User: Which surface does this 75-residue minibinder cover on its target, pyrimidine/purine nucleoside phosphorylase from Betaproteobacteria?

Target: MSITEKIDGIAVATKANVYFDGKCVSHGIQFADGTKKSVGVILPATLTFNTGAPEVMEGVAGSCRVRLKGPDGEPGEWKTYGAGQSFDVPGNSSFDIEVSGEPYHYICHFG

Starting binder: GEKYIVYKSLTIQELLQITMKAMFRVYVEQARKEAKSEQEFKEKVLEYMRIFAPYMSEDEREEFYEYFLRRKGFQ

Computed backbone of the complex, before any changes:
Amino acid sequence: MSITEKIDGIAVATKANVYFDGKCVSHGIQFADGTKKSVGVILPATLTFNTGAPEVMEGVAGSCRVRLKGPDGEPGEWKTYGAGQSFDVPGNSSFDIEVSGEPYHYICHFG
Amino acid sequence: GEKYIVYKSLTIQELLQITMKAMFRVYVEQARKEAKSEQEFKEKVLEYMRIFAPYMSEDEREEFYEYFLRRKGFQ
């Protein structure tokens, strides 16, 4: 989604989810069709997220690099993602994300 | 349950600004707890404004400067 795109009939949770001492903040969002997602931002940092359900991270602004946990439990290679690029995160796993310079903004798709 | 605000229409840019404003409030609260003086608090908030101000409207920036930096005699 581009930053100028309009969404009609969107509900935004009033309470933010705060992670990593404020380095990551997100809000739950619900679309008119009942679909639930989140919108978030990560400031420059290197963070490790643990996943329960599978997710798709859709970049909206800024860039990051990401490495997923491999099958042997060791981190994979870093890959770079920016606005308009998405990456899949497997459930019951973890990933490292590095943001440098500008904030990284995303929409997270669950399931 | 969780409370929501329903918007008739919202751009993605406005949605991102919501997240940045929420993050800024977290940093201001942290500065309030950590600062050992009013001067240290002001310095921390002004430093955060370098990051967050681009995501605010002119009115919102003015409101935060007036409310957070001037309400106790900060100039």

Model: It covers a face of the target's beta strands and the neighbouring N-terminal segment. A binder strand pairs with a target strand, while the binder's first helix lies across the face. All structures and binding effects here are computed predictions, not experimental measurements.

User: Binder Thr19, in the first helix, rests against target Val39. Is T19V deleterious to binding?

Model: No, it is predicted to be neutral. Valine also reaches target Val25, His27, Gly40 and Val41, but probably fills much the same space as the similarly shaped threonine. The parent sequence, meaning the best design so far, stays unchanged.

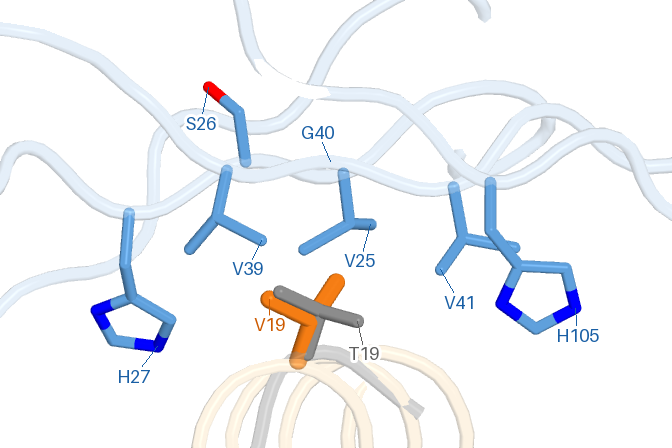
T19V, with the old side chain gray, the new one orange, and target residues including Val25, Val39 and Val41 blue. Dashes in these pictures mark polar contacts in a single prediction; only those that persist from model to model count as bonds in the text.

User: Binder loop residue Ser9 hydrogen-bonds to target Asp8. Should I prioritize S9G?

Model: There is no particular reason to; predicted binding is about the same, and serine stays. Glycine's backbone bonds to target Lys6, Ile7 and Asp8, perhaps compensating for the missing hydroxyl.

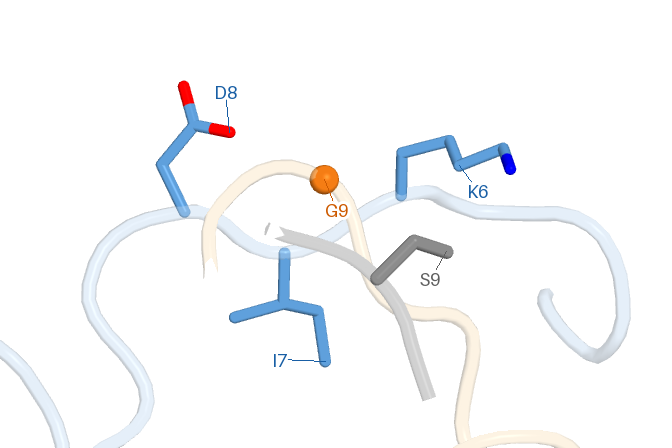
S9G beside target Lys6, Ile7 and Asp8.

User: Leu16, in the binder's first helix, contacts target Val60 and His105. Is the effect of L16A on affinity positive, negative, or null?

Model: Null in the predictions, so leucine stays. Alanine only grazes target His105, which suggests that bulk here is dispensable in this parent sequence.

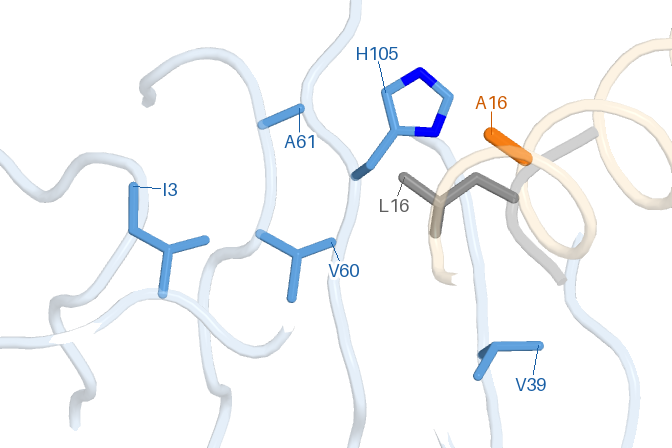
L16A near target Val39, Val60 and His105.

User: Binder Ala22, along the same helix, lies against target His27. Is A22S deleterious?

Model: No, it is predicted to be advantageous, and it enters the parent sequence. Serine keeps the contact and adds a hydrogen bond to target His27. A small hydroxyl probably suits this spot because it offers a ring nitrogen a partner without crowding it. Nearby, binder Thr19 shifts from target Val39 to Val25, Gly40 and Val41.

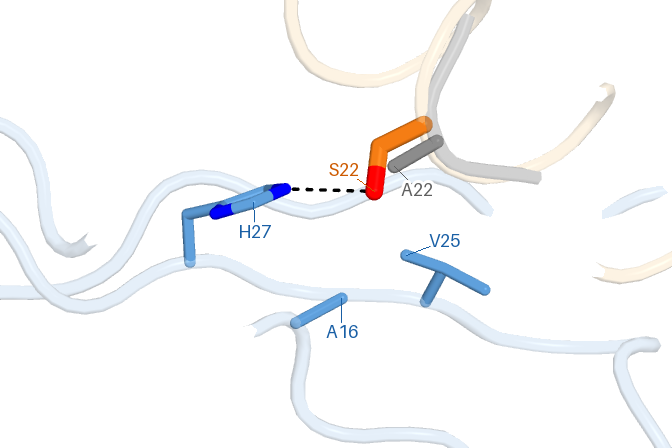
A22S with target Ala16, Val25 and His27.

User: In the binder's loop, Lys8 makes a backbone hydrogen bond with target Gly9, while Leu10 makes one with target Ile7 and touches target Ile10. Should I prioritize K8G+L10I?

Model: Not especially; modelled binding is essentially unchanged, and neither mutation is kept. Those contacts all persist, plausibly because backbone bonds need no particular side chain and isoleucine is as hydrophobic as leucine.

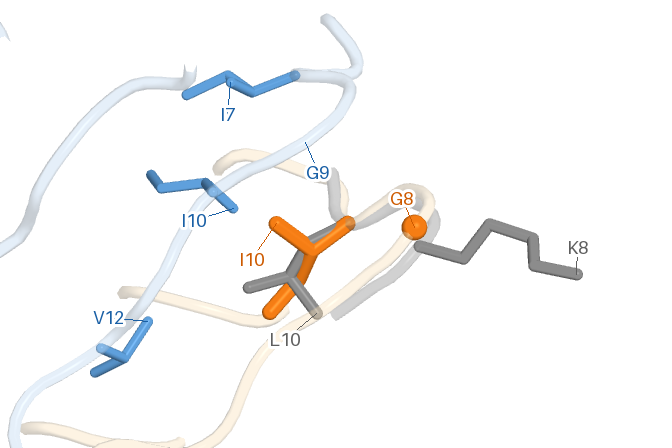
K8G+L10I with target Ile7, Gly9, Ile10 and Val12.

User: Met23, in the binder's first helix, touches target Cys24, Val25, Val41 and Leu43. Phe52, in its second helix, grazes target Leu43. Is M23Q+F52Q positive, negative, or null?

Model: Positive for predicted affinity, and this design becomes the parent sequence. Binder Gln23 still lies against target Val25, Val41 and Leu43, and now hydrogen-bonds to the backbone of target Gly22 and Val41. Binder Gln52 settles against target Leu43. Glutamine may suit this patch by combining packing with an amide that satisfies exposed backbone groups, though neither mutation can be credited alone.

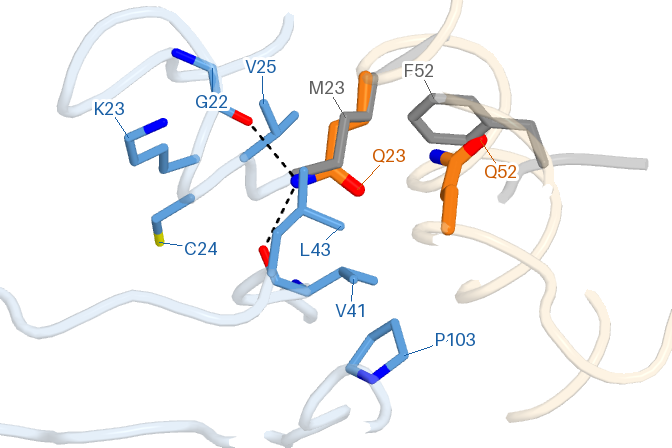
M23Q+F52Q with target Gly22, Val25, Val41 and Leu43.

User: Gln13, early in the binder's first helix, touches target Ile3 and shares a backbone hydrogen bond with it. Is Q13V deleterious?

Model: Yes, severely so in the predictions, and glutamine stays. Valine preserves both interactions, so the local contacts do not explain the drop. Its branched side chain may fit the helix poorly.

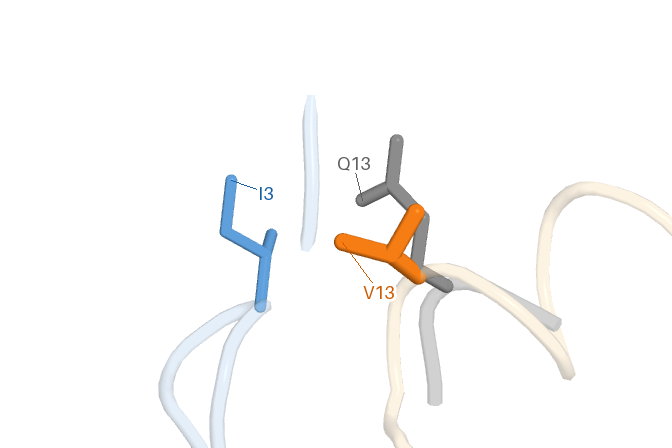
Q13V beside target Ile3.

User: Ile51, in the binder's second helix, meets target Pro44. Should I prioritize I51M?

Model: No, deprioritize it; predicted binding falls sharply. Methionine touches both target Leu43 and Pro44, so lost local contact is not the explanation. A more flexible side chain may cost more to hold in place.

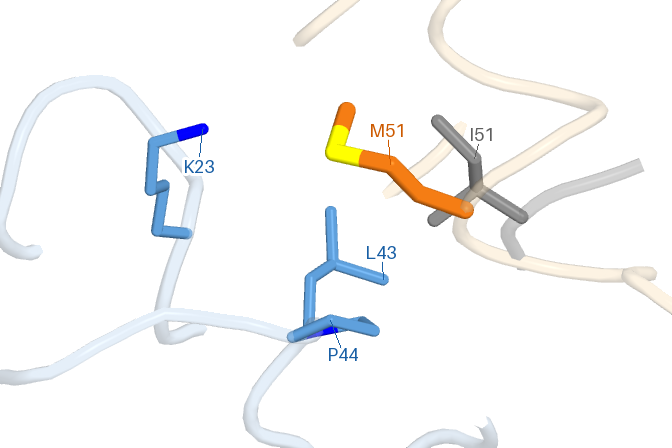
I51M with target Lys23, Leu43 and Pro44.

User: Binder Leu10 contacts target Ile7 and Ile10, while binder loop residue Tyr55 has no persistent target partner. Is L10I+Y55F positive, negative, or null?

Model: Negative, as modelled, so it is set aside. Isoleucine keeps the same contacts, and phenylalanine also lacks a lasting partner. Since L10I appears in an earlier neutral design, suspicion falls on losing tyrosine's hydroxyl, but that change is not isolated.

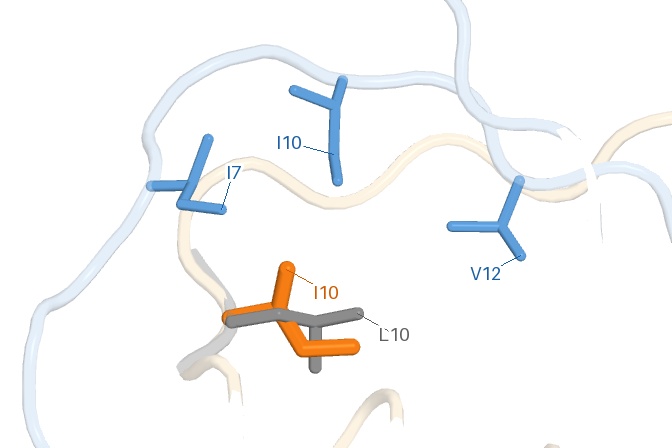
L10I with target Ile7, Ile10 and Val12.

User: Binder strand residue Tyr7 pairs with the backbone of target Ile10 and covers target Val12; binder Gln52 touches target Leu43. Is Y7W+Q52K deleterious?

Model: Yes, predicted binding is far weaker, and the parent sequence stands. Tryptophan maintains backbone pairing but leaves target Val12, and lysine finds no stable target contact. Either loss of packing could contribute.

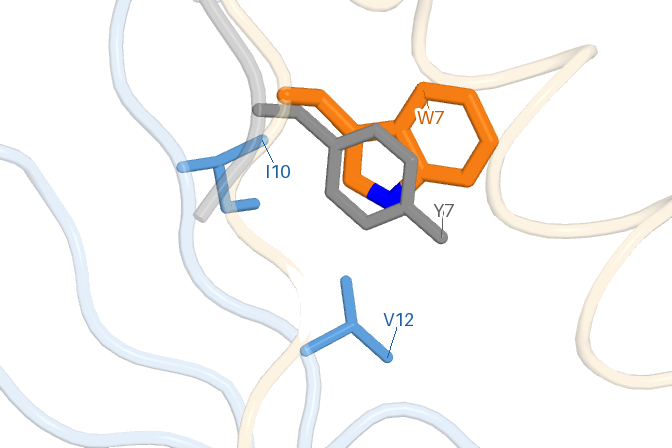
Y7W beside target Ile10 and Val12.

User: Binder Ile5, on that strand, pairs with the backbone of target Val12 and leans on target Thr14. Is I5R worth prioritizing?

Model: No, binding is expected to fall. Arginine retains the backbone bond but loses the packing against target Thr14. Compact, beta-branched isoleucine probably serves both the strand and that contact better.

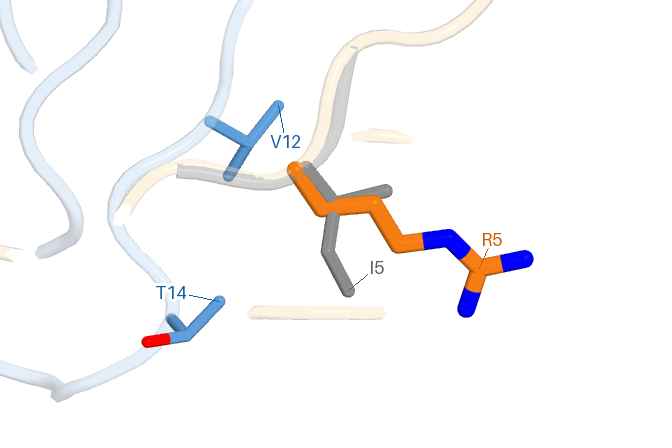
I5R beside target Val12 and Thr14.

User: Binder Leu16 now touches target Val39, Val60 and His105, while binder loop residue Met56 makes no consistent target contact. Is L16F+M56L positive, negative, or null?

Model: Strongly negative in the predictions, so neither is kept. Phenylalanine adds target Val41 and Tyr106, and binder Leu56 remains unengaged. Binder Ile12 loses target Val60 and Ile107, so the ring may displace neighbouring packing, but this design cannot separate the two mutations.

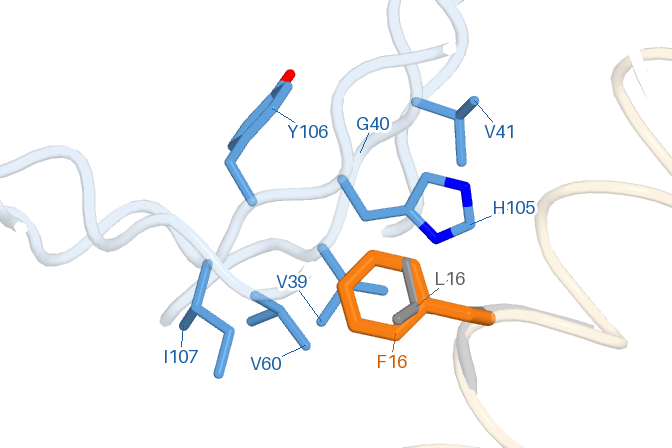
L16F among target Val39, Val41, Val60, His105 and Tyr106.

User: Is L16F alone deleterious, replacing that same leucine against target Val39, Val60 and His105?

Model: No, it is computed to be neutral, and leucine stays. The ring keeps those partners and adds target Tyr106. Binder Ile12 loses the same contacts as before, so that shift hardly explains the previous drop. M56L, alone or combined with L16F, is the likelier cause.

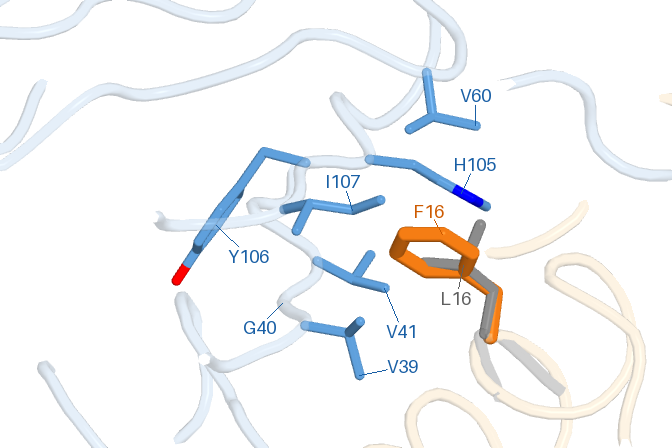
L16F among target Val39, Val60, His105 and Tyr106.

User: Ile12, starting the binder's first helix, nestles among target Ile3, Ile7, Val60 and Ile107. Binder loop residue Pro54 touches target Pro103. Should I prioritize I12L+P54V?

Model: No, predicted binding drops steeply. Leucine shifts toward target Met1 and Ser2, leaving target Ile7 and Ile107, while valine loses target Pro103. A poorer hydrophobic fit or a looser loop could be responsible.

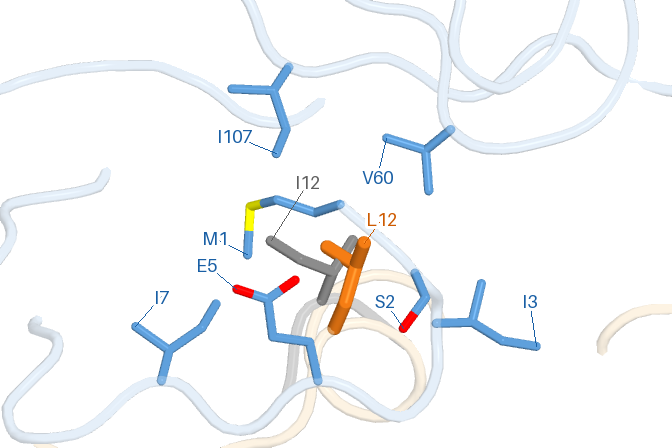
I12L with target Met1, Ser2, Ile3, Ile7, Val60 and Ile107.

User: Binder Thr19 now contacts target Val25, Ser26, His27, Gly40 and Val41, and binder Tyr55 has no regular target partner. Is T19V+Y55F positive, negative, or null?

Model: Negative for computed affinity, so it is not adopted. Valine trades target Ser26 for Val39, and phenylalanine gains nothing lasting. Both designs containing Y55F fare worse, hinting at a role for the hydroxyl within the binder, although T19V is neutral only as tested in an earlier parent sequence.

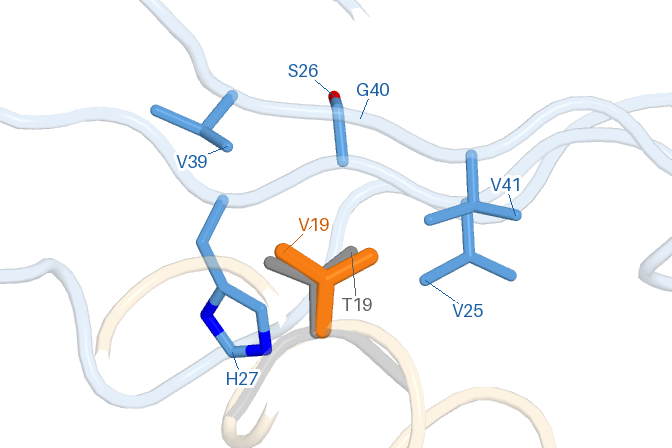
T19V with target Val25, Ser26, His27, Val39 and Val41.

User: Binder Gln52 sits against target Leu43. Is Q52M deleterious?

Model: Yes, it is predicted to weaken binding, and glutamine stays. Methionine moves to target Pro103, which binder Pro54 no longer touches. The polar amide may position this part of the binder better than a hydrophobic chain of similar length.

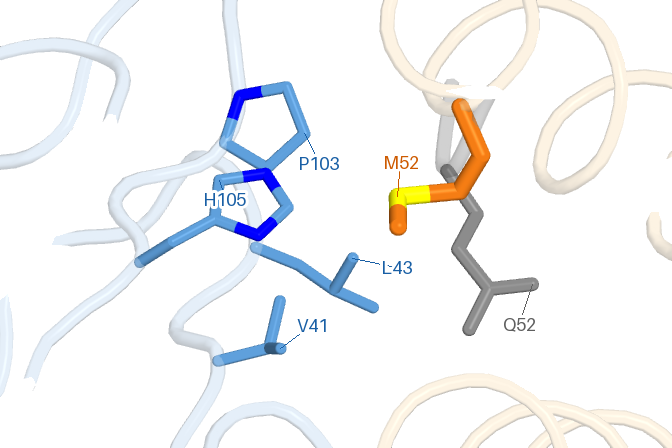
Q52M near target Leu43 and Pro103.

User: Binder Ser9 now only brushes target Lys6, Ile7 and Asp8. Should I prioritize S9G in this parent sequence?

Model: There is no clear reason to; predicted binding holds level, and serine stays. Glycine skims the same residues, again suggesting that this side chain contributes little.

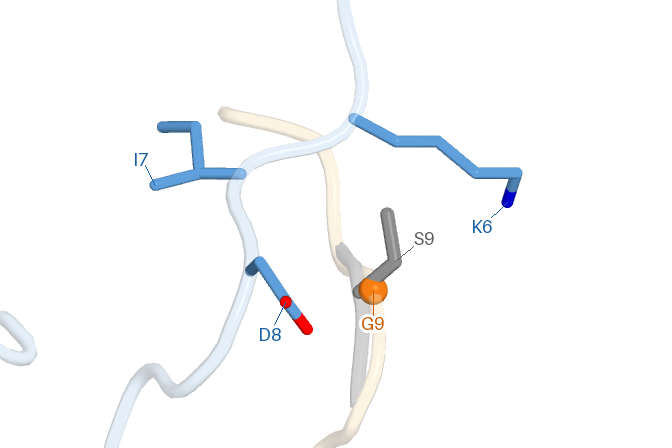
S9G near target Lys6, Ile7 and Asp8.

User: Which design is best overall?

Model: A22S+M23Q+F52Q, which has a confidently modelled interface and is predicted to bind far better than the starting design.

Its sequence: GEKYIVYKSLTIQELLQITMKSQFRVYVEQARKEAKSEQEFKEKVLEYMRIQAPYMSEDEREEFYEYFLRRKGFQ

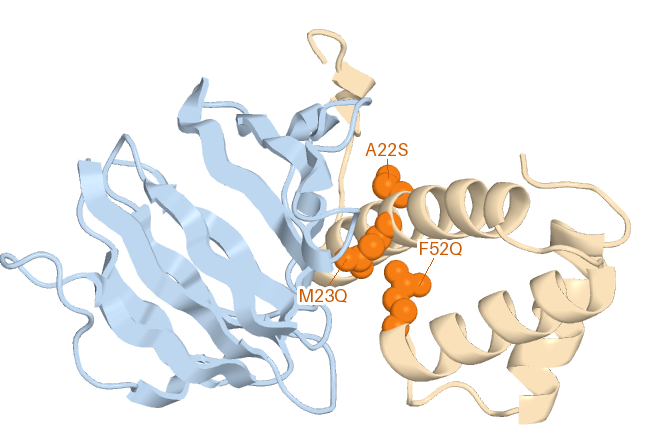
The final complex, with the target pale blue, the binder pale orange, and the side chains changed by A22S+M23Q+F52Q as orange spheres.

User: What does this target want from a binder?

Model: The predictions favor hydrophobic packing supplemented by well-placed, uncharged polar groups. On the binder, that means a small hydroxyl at 22 for target His27, glutamine at 23 for the backbone of target Gly22 and Val41, and glutamine at 52 against target Leu43, with the glutamines' gain shown only as a pair.

They also favor keeping the binder's paired strand with Ile5, its Gln13 beside target Ile3, and its Ile51 against target Pro44. Binder Tyr7, Ile12, Pro54, Tyr55 and Met56 look worth preserving, though that evidence comes from double mutations. Binder positions 9 and 16 are more forgiving.

The predictions argue against arginine at binder position 5, valine at 13, and methionine at 51 or 52. Extra contact alone is a poor guide, since a side chain can reach more of this target without improving predicted binding.